Mutating a nanobody against DNA-directed RNA polymerase subunit Rpo5

Target, Rpo5 from an unclassified Pyrobaculum: MCLGVSRVSLGVKEAVVIPREEAKELLRRLRLRPWQLPWIRSSDPLAQAVGAKPGDVLKIVRESPTAGEFVTYRLVVPG

Starting nanobody, numbered sequentially along the chain: QVQLQESGGGLVQAGGSLRLSCAASGNSFSTYIMGWYRQAPGKEREFVAAIFPDGDTIYADSVKGRFTISRDNAKNTVYLQMNSLKPEDTAVYYCASDLGRYWGQGTQVTVSS

All structures and binding effects described here are predicted by computation, and none has been measured.

1. Predicted annotation for T31K: affinity-enhancing. The starting nanobody has no reliable modelled pose, whereas this candidate docks with Lys31, in CDR1, against Glu69 and Phe70 on a target strand. Lysine's longer, positively charged side chain plausibly suits these aromatic and acidic neighbours, although no salt bridge is seen. This candidate becomes the parent sequence.

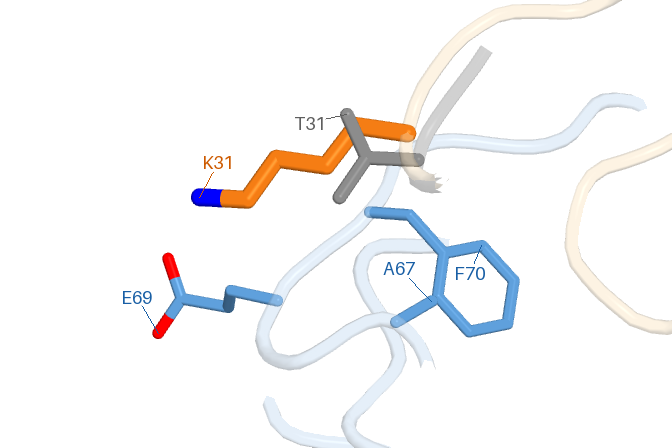
T31K near target Ala67, Glu69 and Phe70, with the old side chain gray, the new one orange and target residues blue. Each close-up shows one of several predicted models, with close polar atoms joined by dashes; the description keeps to bonds found in a majority of the models.

2. G100D seems, in the model, to diminish affinity sharply. Gly100, in CDR3, only grazes Arg29 on a target helix. Aspartate might look like a natural partner for arginine, but the candidate has no dependable pose, so contacts cannot explain the loss. Gly100 stays.

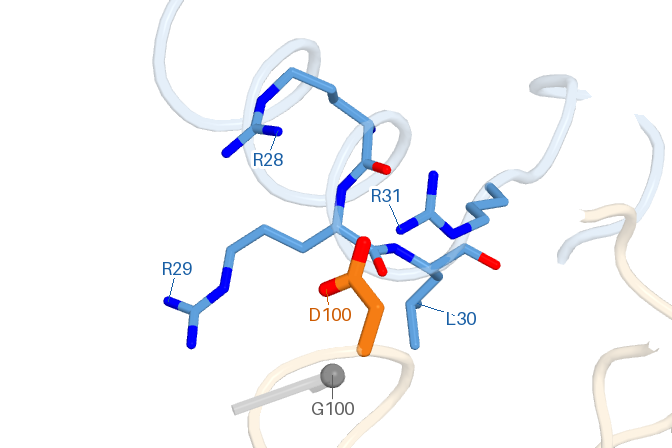
G100D overlaid on the parent's pose, near target Arg28, Arg29, Leu30 and Arg31.

3. I58M in the binder is expected to lower affinity for the target greatly. Ile58, in CDR2, nestles against the target's Leu32, Gln36 and Pro38, while the methionine candidate cannot be placed with confidence. This patch may prefer a compact, branched side chain to a long, flexible one. Ile58 is kept.

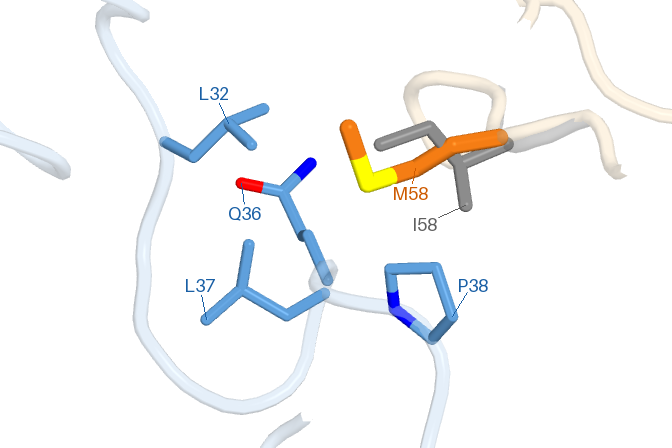
I58M overlaid on the parent's pose, near target Leu32, Gln36, Leu37 and Pro38.

4. Model output for G100P: essentially unaltered binding to the target. Proline trades glycine's faint touch on target Arg29 for packing against Leu30. The CDR3 loop evidently accommodates a rigid ring here, but the nonpolar contact brings no clear benefit. The parent sequence is unchanged.

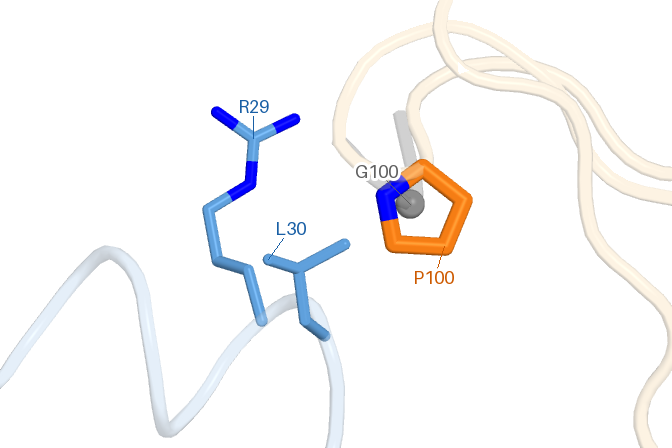
G100P beside target Arg29 and Leu30.

5. Predicted annotation for G100N: strongly affinity-enhancing. Where glycine offered almost nothing, Asn100 both packs against target Leu30 and hydrogen-bonds to the backbone of Arg29. Proline also reached Leu30, so the hydrogen bond is the likely difference. Asparagine's amide can donate to a backbone carbonyl, which the similarly sized aspartate cannot. G100N joins the parent sequence.

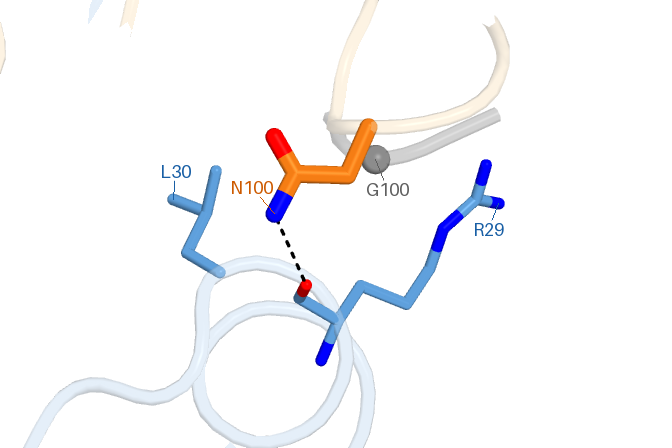
G100N beside target Arg29 and Leu30.

6. N100Y appears to diminish predicted affinity severely. The mutation removes the amide that meets target Arg29 and Leu30, and no trustworthy pose remains. A large aromatic ring probably fits poorly where a short polar group sits close to the target backbone. Asn100 is retained.

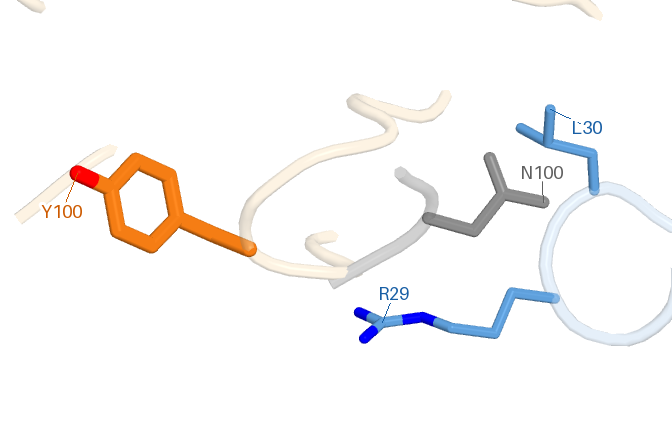
N100Y overlaid on the parent's pose, near target Arg29 and Leu30.

7. P53R is expected to lower affinity for the target. Arg53, in CDR2, rests on target Phe70 as proline did, but the surrounding contacts shift. The binder's Lys31 gains a backbone-to-backbone hydrogen bond with Val71, its Tyr32 packs on Val71, and its Phe52 meets Thr72. Meanwhile, binder Asp54 loses its salt bridge to Arg74, Ile33 leaves Tyr73, and Leu99 leaves Leu30. These losses apparently outweigh the gains, suggesting that proline holds the loop in a useful shape. Pro53 stays.

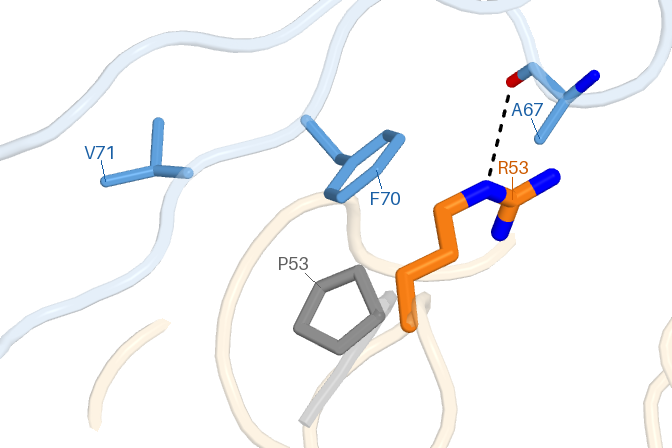
P53R near target Ala67, Phe70 and Val71.

8. Model output for L99I: about the same binding to the target. Leu99, in CDR3, lies against the target's helical Leu26 and Leu30, and its backbone hydrogen-bonds to Arg29. Isoleucine preserves all of this and adds packing on Arg29 and Tyr73. Either aliphatic shape seems adequate, and extra contacts need not mean a better design. The parent sequence keeps Leu99.

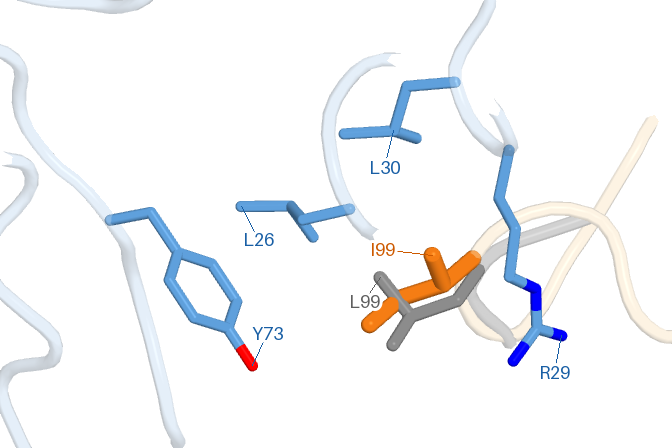
L99I among target Leu26, Arg29, Leu30 and Tyr73.

9. Predicted annotation for D54S: strongly affinity-reducing. Asp54, in CDR2, packs against target Phe70 and forms a salt bridge with Arg74. Serine, shorter and uncharged, merely brushes Phe70 and Thr72. Losing the charge pair is the likeliest cause, and Asp54 is kept.

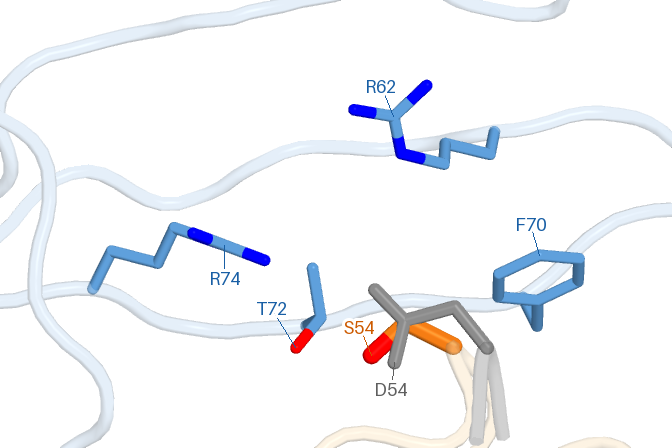
D54S near target Arg62, Phe70, Thr72 and Arg74.

10. D56P and Y59T together seem to enhance affinity in the model. In CDR2, Asp56 gives up its salt bridge with target Arg74, and Pro56 settles against target Pro38 instead. Tyr59 only skimmed target Gln36, and Thr59 makes no lasting contact. The binder's Asp54 also gains packing on Arg62 and a hydrogen bond to Thr72. The loop may be better seated with one aspartate serving Arg74, but neither mutation is tested alone, so the credit cannot be divided. Both enter the parent sequence.

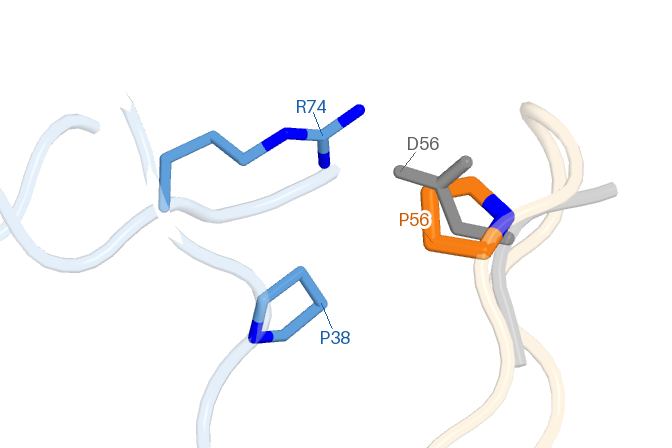
D56P with target Pro38 and Arg74.

11. I33V in the binder is expected to lower affinity for the target. Ile33, in CDR1, packs against Tyr73 on a target strand. Valine, one carbon shorter, loses that contact and only grazes Leu30. The binder's Phe52 now meets Tyr73, apparently without making up the difference. Ile33 remains.

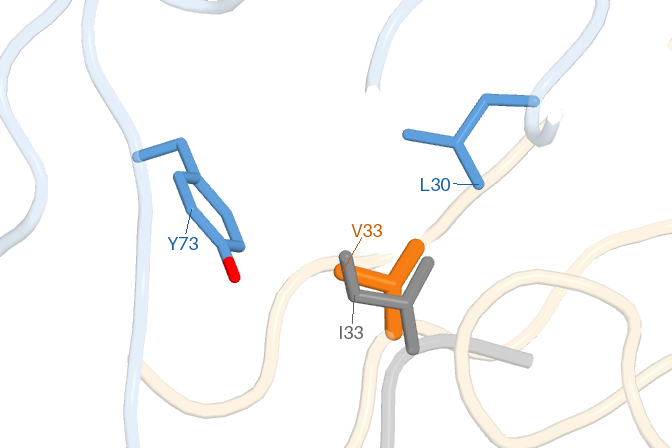
I33V near target Leu30 and Tyr73.

12. Model output for D54N: greatly impaired binding to the target. Asp54 in the parent sequence packs on target Arg62, Phe70 and Thr72, hydrogen-bonds to Thr72 and pairs with Arg74. Asparagine has nearly the same shape but no charge, and yields no reliable pose. Together with the serine result, this points to the negative charge as the key property. Asp54 stays.

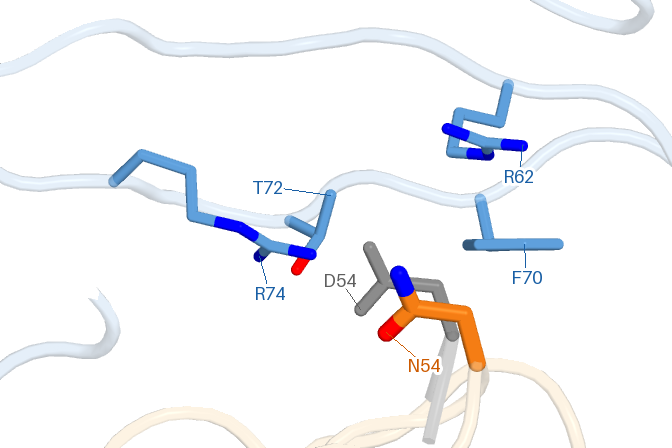
D54N overlaid on the parent's pose, near target Arg62, Phe70, Thr72 and Arg74.

13. Predicted annotation for P53F with L99Y: strongly affinity-reducing. In the parent sequence, Pro53 sits on target Phe70 and Leu99 on target Leu30. With aromatic rings at both positions, the candidate no longer docks convincingly. Crowding is plausible, but either mutation or both could be responsible. Neither is adopted.

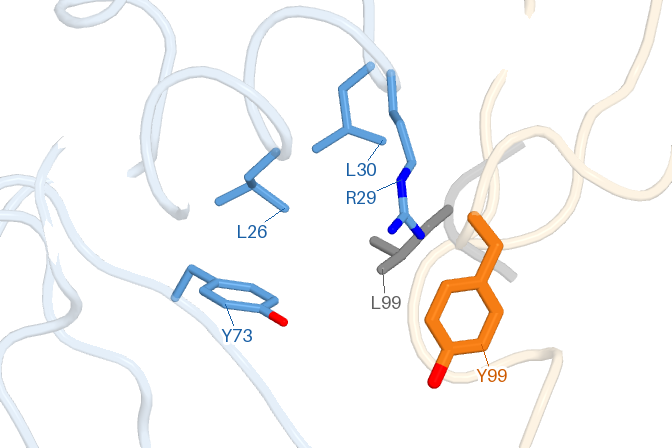
L99Y overlaid on the parent's pose, near target Leu26, Arg29, Leu30 and Tyr73.

14. I33T seems to diminish modelled affinity sharply. Threonine loses isoleucine's packing on target Tyr73 and finds no steady partner. The binder's Ile58 also slips off Pro38, while its Ser30 gains contact with Ala67 and its Leu99 with Tyr73. Threonine is about valine's size yet fares worse, so this position probably needs hydrophobicity as well as reach. Ile33 is kept.

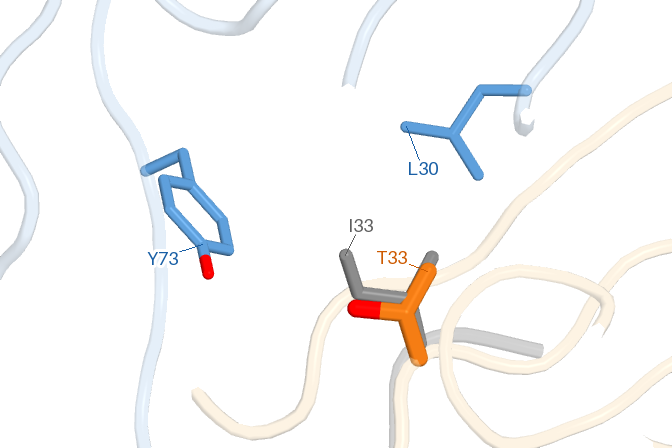
I33T near target Leu30 and Tyr73.

15. P53F with R101Y is expected to lower affinity for the target greatly. Arg101, in CDR3, lies close to the like-charged target Arg29, so replacing it could ease repulsion, while P53F alters the contact with target Phe70. The candidate has no credible pose. P53F is shared with candidate 13, which casts suspicion on it but leaves the effect of R101Y unknown. The parent sequence is unchanged.

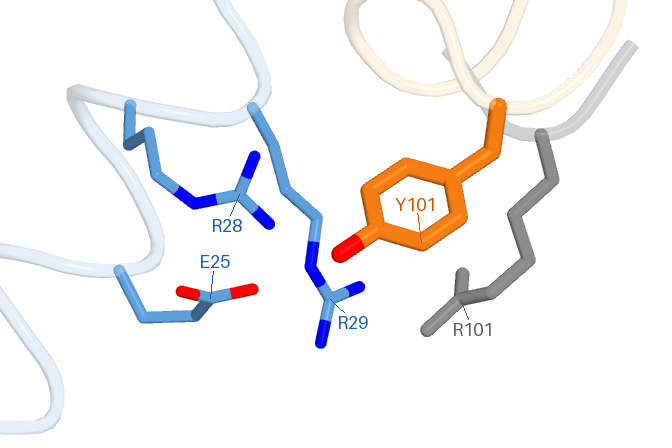
R101Y overlaid on the parent's pose, near target Glu25, Arg28 and Arg29.

16. Model output for P53D: severely impaired binding to the target. A carboxylate replaces the nonpolar ring resting on target Phe70, and the model finds no dependable pose. As with arginine, the likely costs are a charge beside an aromatic surface and the loss of proline's constraint on the loop. Pro53 stays.

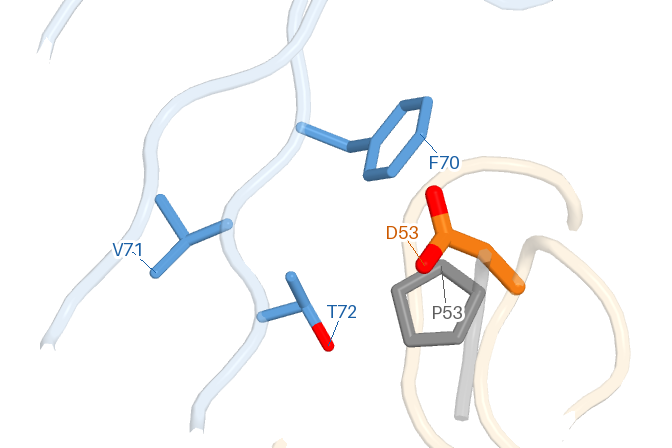
P53D overlaid on the parent's pose, near target Phe70, Val71 and Thr72.

17. Predicted annotation for S30V: affinity-neutral. Ser30, in CDR1, lightly touches Ala67 in a target loop, and valine packs against it more fully. This small nonpolar contact seems to matter little, and the mutation is not carried forward.

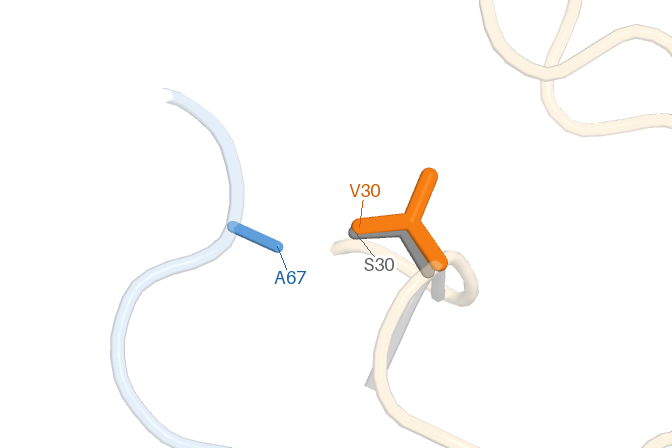
S30V beside target Ala67.

The best design overall is candidate 10, which carries T31K, G100N, D56P and Y59T. It has a confidently modelled interface and is predicted to bind far better than the starting nanobody.

Final sequence: QVQLQESGGGLVQAGGSLRLSCAASGNSFSKYIMGWYRQAPGKEREFVAAIFPDGPTITADSVKGRFTISRDNAKNTVYLQMNSLKPEDTAVYYCASDLNRYWGQGTQVTVSS

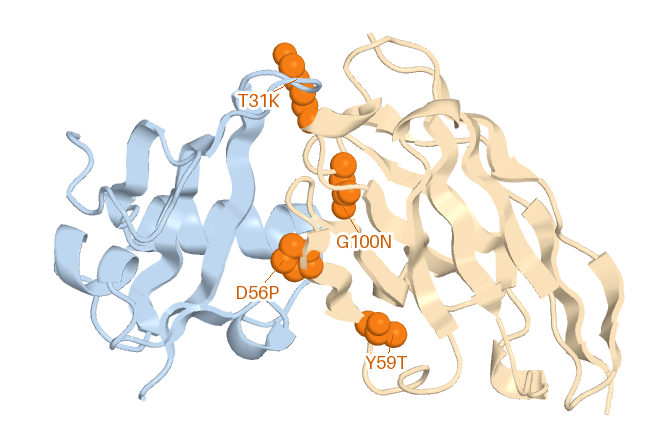
The final complex, with the target pale blue, the binder pale orange and side chains that differ from the start as orange spheres.

Along this target's strands, the predictions favor a negative charge at binder position 54, where aspartate pairs with Arg74 and hydrogen-bonds to Thr72. They also favor proline at 53 against Phe70, and a hydrophobic side chain at 33 long enough to reach Tyr73. At the target's Arg29 and Leu30, they favor a short hydrogen-bond donor, asparagine, at binder position 100, beside leucine or isoleucine at 99.

The target's Leu32, Gln36 and Pro38 form a patch covered by binder Ile58, with Phe52 and Pro56 also on Pro38. The framework contributes too, though it is never varied: binder Tyr37 hydrogen-bonds to the Leu30 backbone and packs on Leu30 and Arg31, Arg45 makes a backbone hydrogen bond with Arg31, and Phe47 meets Leu32. Binder Lys31 helps establish a pose but is not among the final contacts.

The predictions argue against neutralizing binder position 54, placing a charge at 53, making 33 shorter or polar, using methionine at 58, or putting aspartate or tyrosine at 100. Phenylalanine at 53 is suspect, though tested only in combination. Added packing at 30, 99 or 100 brings no predicted gain by itself.